Researcher: A phenylalanine on a helix of bacterial adenylate kinase, our target, lies against a nanobody's CDR2 loop. The target sequence is: MTDAFPKRLKAFVLFGAPGSGKGTQGRVLGEIPGFFHCACGDVFRALDTNSELGKKFVEVSSTGQLIPDEMTVELWVAQVKKWIDSGVYSPDSDIILLDGIPRSLNQAKILDQYVDVIQVIHLSCPDREELVRRMKRRAVKENRLDDANEETINKRIATYEAETKPMLEFYSEDAIANIDALQTPVKTLSDILNKITKLDL

The nanobody binder starts as: EVQLVESGGGLVQPGGSLTLSCAASGFTLDDADQAWYRQAPGKKRELVAGIFMMAFIYYMDSVKGRFTISRDNAKNSVYLQMNSLRAEDTAVYYCATTEVLGGTSAFVWGQGTLVTVSS

Folding the sequences together gives this model.
Amino acid sequence: MTDAFPKRLKAFVLFGAPGSGKGTQGRVLGEIPGFFHCACGDVFRALDTNSELGKKFVEVSSTGQLIPDEMTVELWVAQVKKWIDSGVYSPDSDIILLDGIPRSLNQAKILDQYVDVIQVIHLSCPDREELVRRMKRRAVKENRLDDANEETINKRIATYEAETKPMLEFYSEDAIANIDALQTPVKTLSDILNKITKLDL
Amino acid sequence: EVQLVESGGGLVQPGGSLTLSCAASGFTLDDADQAWYRQAPGKKRELVAGIFMMAFIYYMDSVKGRFTISRDNAKNSVYLQMNSLRAEDTAVYYCATTEVLGGTSAFVWGQGTLVTVSS
């Protein structure tokens, strides 16, 4: 595991609050040649419970214990190796875009052994009131009256911010690009691309 | 004040169906692992079904094809649809989730809801 890759993989990390459009932006960026979209869901969706790692996962989960962050990263490494072996991801030419991992500070520290995070793309919502209005309109449009409550929405945003802040502080301040996610998807993408094109890739 | 509240348990005949609900408060389920465990009298608690790492869905062998776990992030709730119930499914069912507290994950349990499968 410690020598899983010849060198640390060049990576971007994508963070975004609920309602930020993170999934949309991640999928679009992944279609750009030279980028490989690594969605956490895709890594773990096909976990083989008959594999050695899959059996360990089931054993830990069956006892009501937390899945260790080390195991989470171990599973991630195993799947990335499969993508390298199949040619789907080429670490010499592709930047891996991490979407949905890391999910905690401890996980970020462990993952840092395997990836060189050269950019953190943080889809932030600097206008809290507009984010609340956007989430309310979406909840009403989707007939989810429980989510239309402004207090509930504000609590969700605050919880996300409190959980994400330690991870952002782990990364270098100059590696973090704060992108206003309340713009149209095209304008948000334009701002992301502007940051990316300034990097020495 | 993180809490999980289960509901939907009750008495049902063999072959019947129940939907268990688990409502979360004090945190958002979006990024958490969610699981249903059960404990029958005289037995150890066992994992029934789970949604792990946002996408991986697990079922214990005896419930595959009969039970379906799902979540509704808009309602901050996770569900267990139980079909074709058997007497062996009689147990107290517990909802559990992980929560990230300052960069560290913690496991949170509900109080449990009783499911009884009998004629």

How do they meet?

Modeller: That residue is target Phe57, touched by binder Phe52, Phe53's precursor Met53, and Phe56. Binder CDR3 lies against target Leu66 and Glu163. All structures and binding outcomes here are computed, not measured in an assay. Each design is compared with the parent sequence, the best so far.

Researcher: What does Met53→Leu + Phe56→Leu do to the binder?

Modeller: It ranks about level, so the parent sequence stays. Both leucines keep touching target Phe44, although Leu53 trades target Phe57 and Leu75 for Thr72, and Leu56 loses target Thr49. Smaller hydrophobic side chains seem tolerable in this setting.

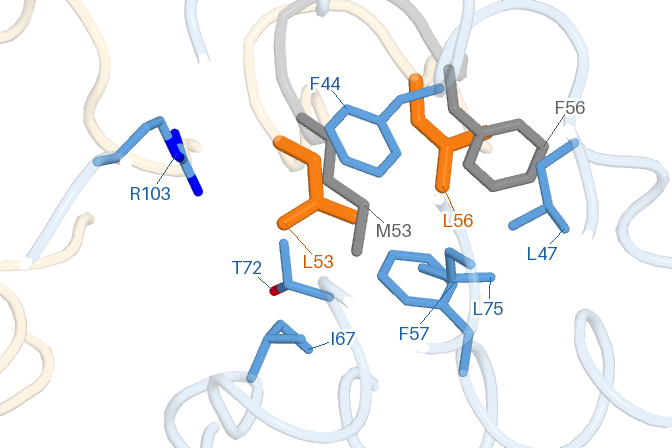
Met53→Leu + Phe56→Leu, with old side chains gray, new ones orange, and target residues including Phe44 and Phe57 blue. Each close-up shows one of several predicted models, with close polar atoms joined by dashes; the discussion ignores those that don't recur across predictions.

Researcher: And Glu99→Arg, in CDR3?

Modeller: It is expected to enhance affinity and is carried forward. Glu99 has no steady partner, whereas Arg99 forms a salt bridge with target Glu163, plausibly turning repulsion into attraction. Binder Gly103 also gains a backbone hydrogen bond with target Leu105.

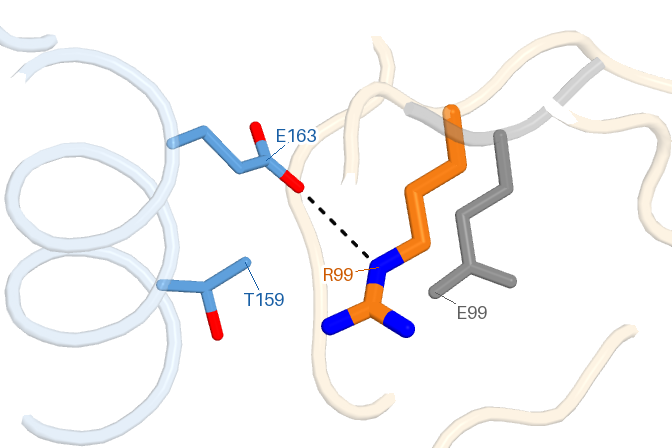
Glu99→Arg beside target Thr159 and Glu163.

Researcher: What about Phe56→Glu?

Modeller: A large predicted loss. Phe56 rests against target Phe44, Leu47, Thr49 and Phe57, while the variant cannot be reliably placed. A charge probably suits this mostly oily patch poorly.

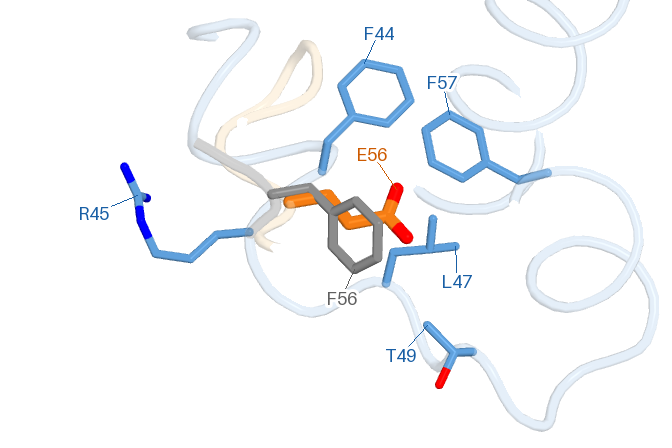
Phe56→Glu laid onto the parent's pose, with target Phe44, Leu47 and Phe57.

Researcher: How does Gly26→Gln + Phe56→Tyr + Arg99→Gly fare?

Modeller: It ranks far lower, with no dependable pose. The swaps remove the arginine that pairs with target Glu163, add a hydroxyl at the oily patch, and alter a CDR1 glycine whose backbone hydrogen-bonds to target Thr159. Any of these could contribute.

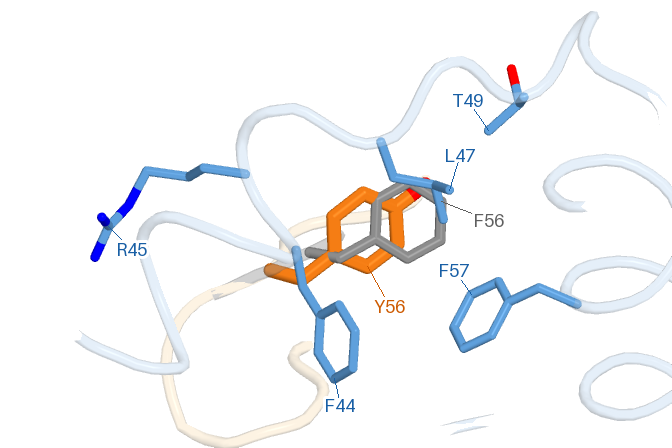
Phe56→Tyr among target Phe44, Leu47 and Phe57.

Researcher: And Asp30→Arg, in CDR1?

Modeller: The modelled interaction gets weaker. Asp30 only grazes target Pro18, and the variant's placement is uncertain, so the contacts don't explain it.

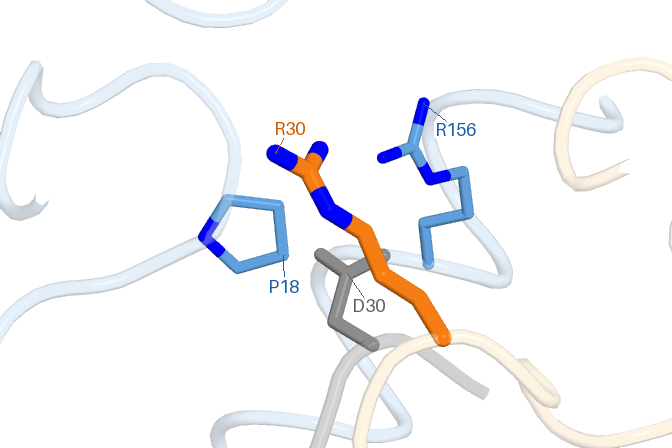
Asp30→Arg near target Pro18 and Arg156.

Researcher: What happens with Gly103→Phe, in CDR3?

Modeller: It underperforms in silico. The backbone hydrogen bond with target Leu105 disappears, and the new ring merely brushes target Glu163. Glycine may permit a loop shape that a bulky residue hinders.

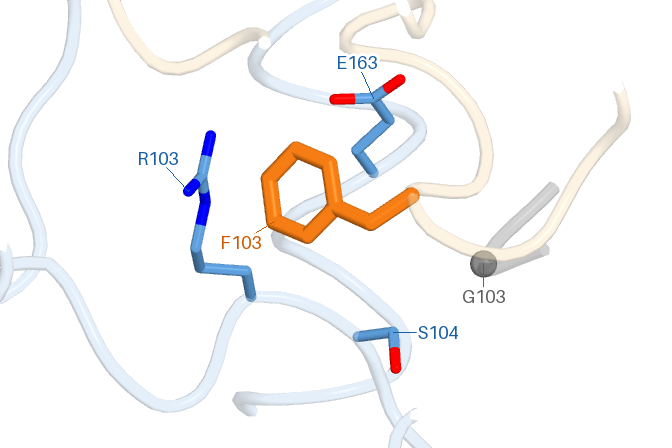
Gly103→Phe with target Arg103, Ser104 and Glu163, the old binder laid onto the new pose.

Researcher: And Met54→Pro, in CDR2?

Modeller: That is expected to reduce affinity. Met54 leans on target Cys40, while the proline design has no trustworthy pose. Proline's restricted backbone might distort the loop.

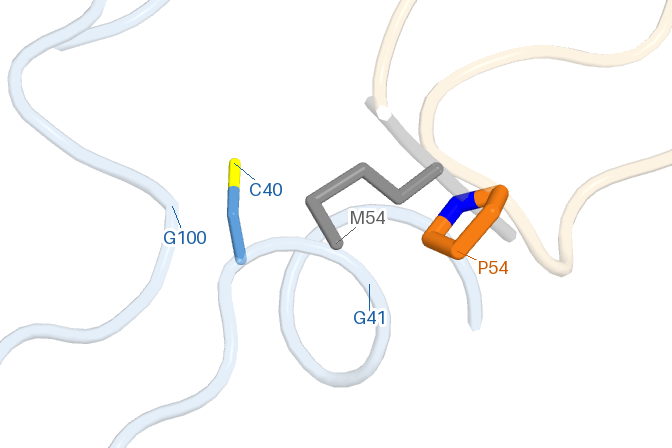
Met54→Pro beside target Cys40, Gly41 and Gly100.

Researcher: Next door, Met53→Phe?

Modeller: It ranks higher and joins the parent sequence. Met53 touches target Phe44 and Thr72, whereas Phe53 touches target Cys40 and Thr72. The ring may fill this space better, even though binder Met54, Ala55 and Ala74 lose contact with target Cys40, Arg45 and Arg144, respectively.

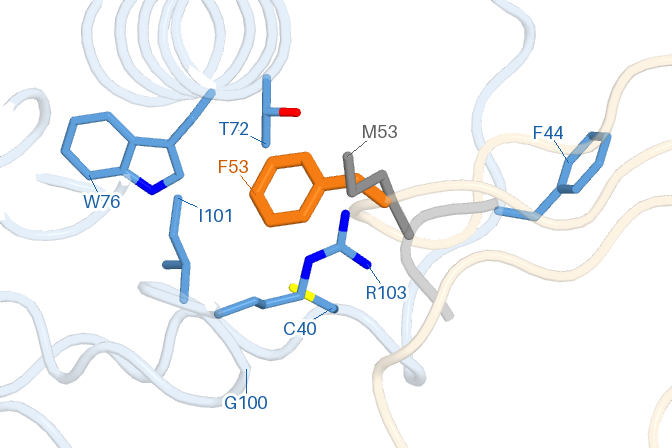
Met53→Phe among target Cys40, Phe44 and Thr72.

Researcher: What of Val100→Thr + Ser105→Gln, in CDR3?

Modeller: A predicted loss. Binder position 100 shifts from target Ser104 to Glu163, and Gln105, like the serine, makes only glancing contacts. Binder Ala55 regains target Arg45. Nothing there clearly explains the result or singles out either swap.

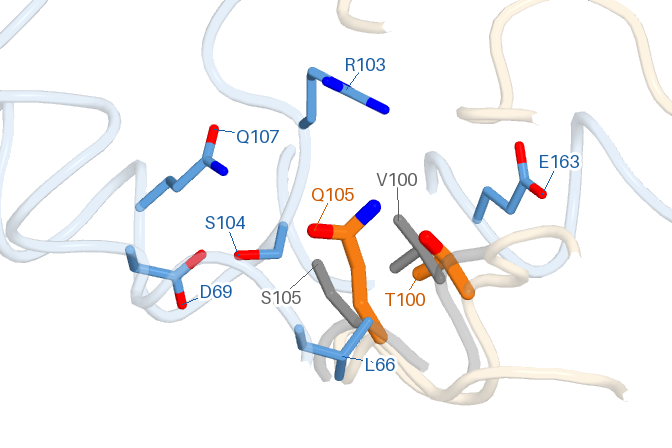
Val100→Thr + Ser105→Gln with target Leu66, Asp69, Ser104 and Glu163.

Researcher: And Arg99→Glu + Val100→Thr + Ser105→Ala?

Modeller: The modelled interaction gets much weaker, and the pose is unresolved. Putting an acid where arginine paired with target Glu163 is a plausible cause, though the other swaps, both near target Ser104, may contribute.

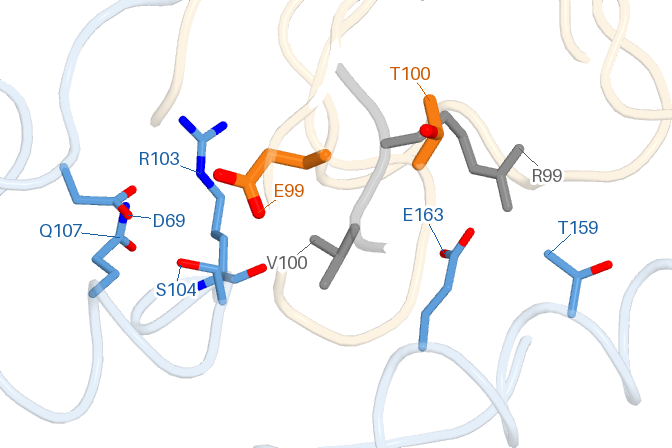
Arg99→Glu + Val100→Thr laid onto the parent's pose, with target Ser104 and Glu163.

Researcher: How about Phe56→Leu + Val100→Ile?

Modeller: It underperforms heavily in silico. Leu56 meets target Phe44 in place of light contacts with Arg45 and Leu47, and Ile100 trades target Ser104 for Arg103 and Glu163. Meanwhile, binder Gly26 and Phe27 lose target Thr159, and binder Asn76 loses target Arg156. Together, the swaps may tilt the binder away from that helix.

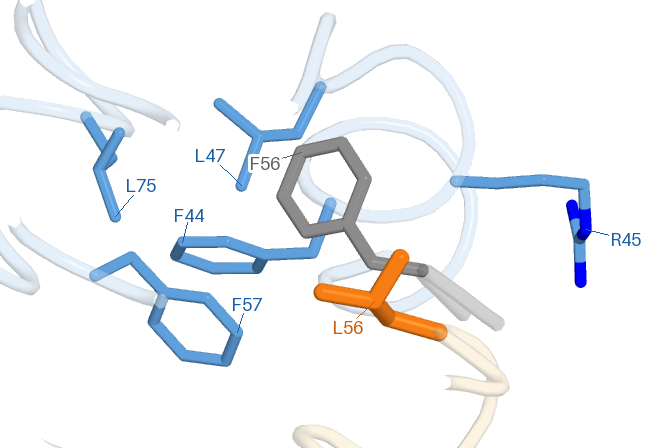
Phe56→Leu beside target Phe44, Arg45 and Leu47.

Researcher: And Tyr58→Leu + Ser105→Gln?

Modeller: A predicted gain, and both are kept. In CDR2, Leu58 preserves the contact with target Val58. Gln105 hydrogen-bonds to target Asp69, perhaps because it reaches farther than serine, and binder Leu47 gains a backbone hydrogen bond with target Ser62. Gln105 also appears in a lower-ranked design, so any benefit may depend on context.

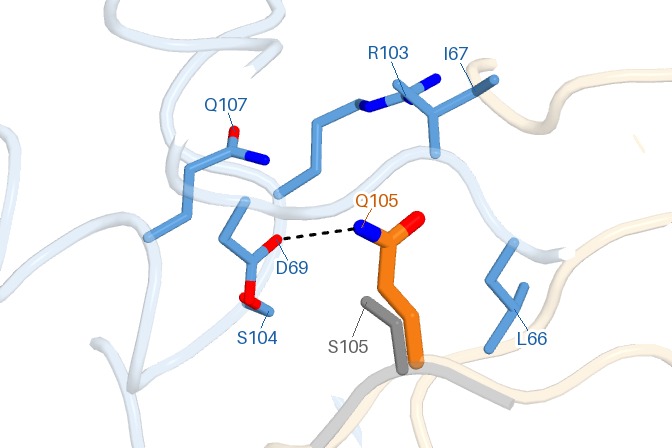
Ser105→Gln with target Leu66, Ile67 and Asp69.

Researcher: What does Phe53→Gly do?

Modeller: It is expected to reduce affinity sharply. In the parent sequence, Phe53 nestles against target Phe44, Phe57, Thr72 and Arg103, with a backbone hydrogen bond to target Gly41. Glycine gives no reliable pose, probably because it empties that space and loosens the loop.

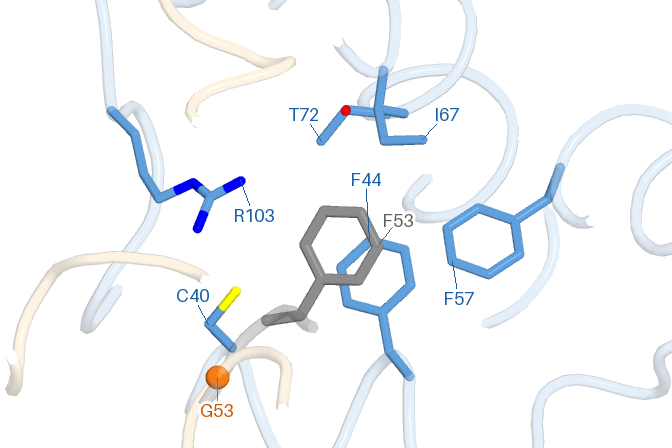
Phe53→Gly laid onto the parent's pose, with target Phe44, Phe57 and Thr72.

Researcher: And its neighbour, Phe52→Thr?

Modeller: That design ranks far lower. Phe52 covers target Phe57 and Ser61, while the variant's position is unclear. Small, polar threonine likely cannot replace the ring's broad surface.

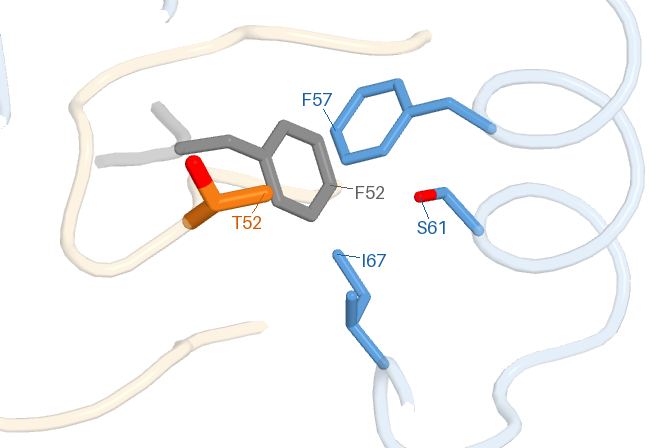
Phe52→Thr beside target Phe57, Ser61 and Ile67.

Researcher: What about Ala32→Ser, in CDR1?

Modeller: Predicted affinity is essentially unchanged, so alanine stays. Ala32 skims target Arg103 and serine has no steady partner, suggesting little is at stake.

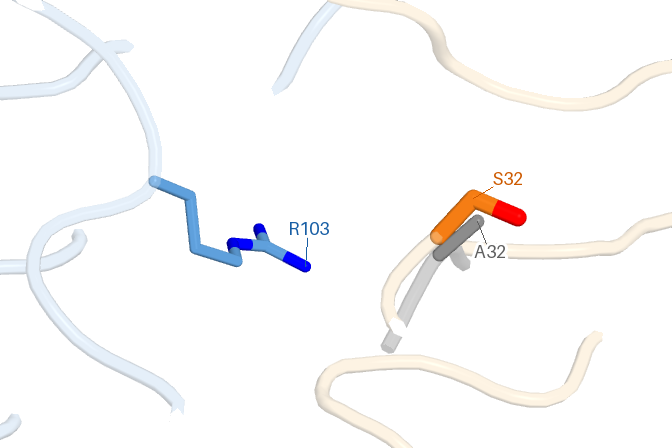
Ala32→Ser near target Arg103.

Researcher: And Met54→Glu + Leu101→Pro + Phe107→Leu?

Modeller: It outperforms the parent sequence in silico, and all three are kept. Glu54 only brushes target Cys40, Gly41 and Gly100, where methionine rested on Cys40. In CDR3, Pro101 grazes target Glu163 as leucine did, and Leu107 keeps target Gln65 and Leu66 but loses Gly64. Binder Gln105 gains a hydrogen bond to the backbone of target Ile67. CDR3 may settle more favourably, but no swap can be credited alone.

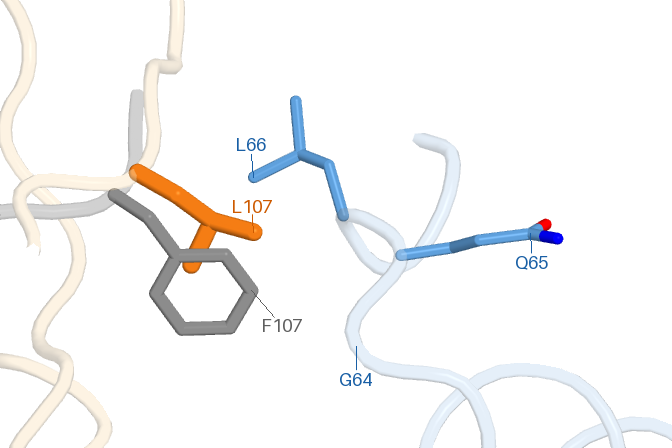
Phe107→Leu beside target Gly64, Gln65 and Leu66.

Researcher: Which design is best overall?

Modeller: That one, which ranks far higher than the start and has a confidently predicted interface. It carries Met53→Phe + Met54→Glu + Tyr58→Leu + Glu99→Arg + Leu101→Pro + Ser105→Gln + Phe107→Leu. Its sequence is: EVQLVESGGGLVQPGGSLTLSCAASGFTLDDADQAWYRQAPGKKRELVAGIFFEAFILYMDSVKGRFTISRDNAKNSVYLQMNSLRAEDTAVYYCATTRVPGGTQALVWGQGTLVTVSS

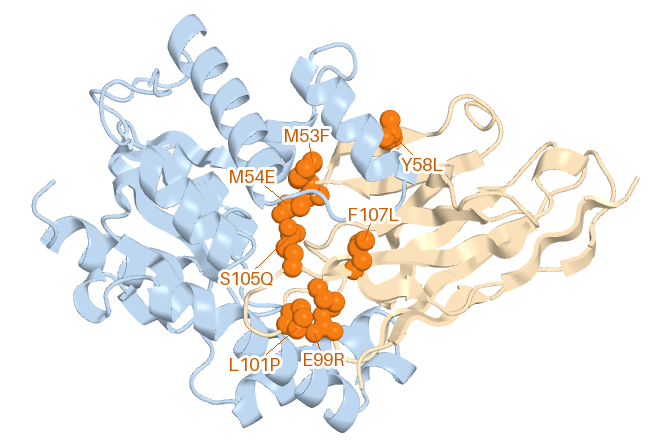
The final complex, with the target pale blue, the binder pale orange, and side chains that differ from the start as orange spheres.

Researcher: So what does this target want from a binder?

Modeller: The predictions favour a hydrophobic CDR2, with phenylalanines at binder positions 52, 53 and 56 around target Phe57. In CDR3, they favour Arg99 opposite target Glu163 and Gly103 for backbone pairing with target Leu105. Binder Gln105, reaching target Asp69 and Ile67, is supported only in combination, as are Leu58, Glu54, Pro101 and Leu107.

They disfavour small residues at binder positions 52 and 53, acids at 56 and 99, proline at 54, a bulky ring at 103 and arginine at 30. Every design replacing binder Val100 also ranks lower, though always alongside other swaps, so keeping valine is the cautious choice.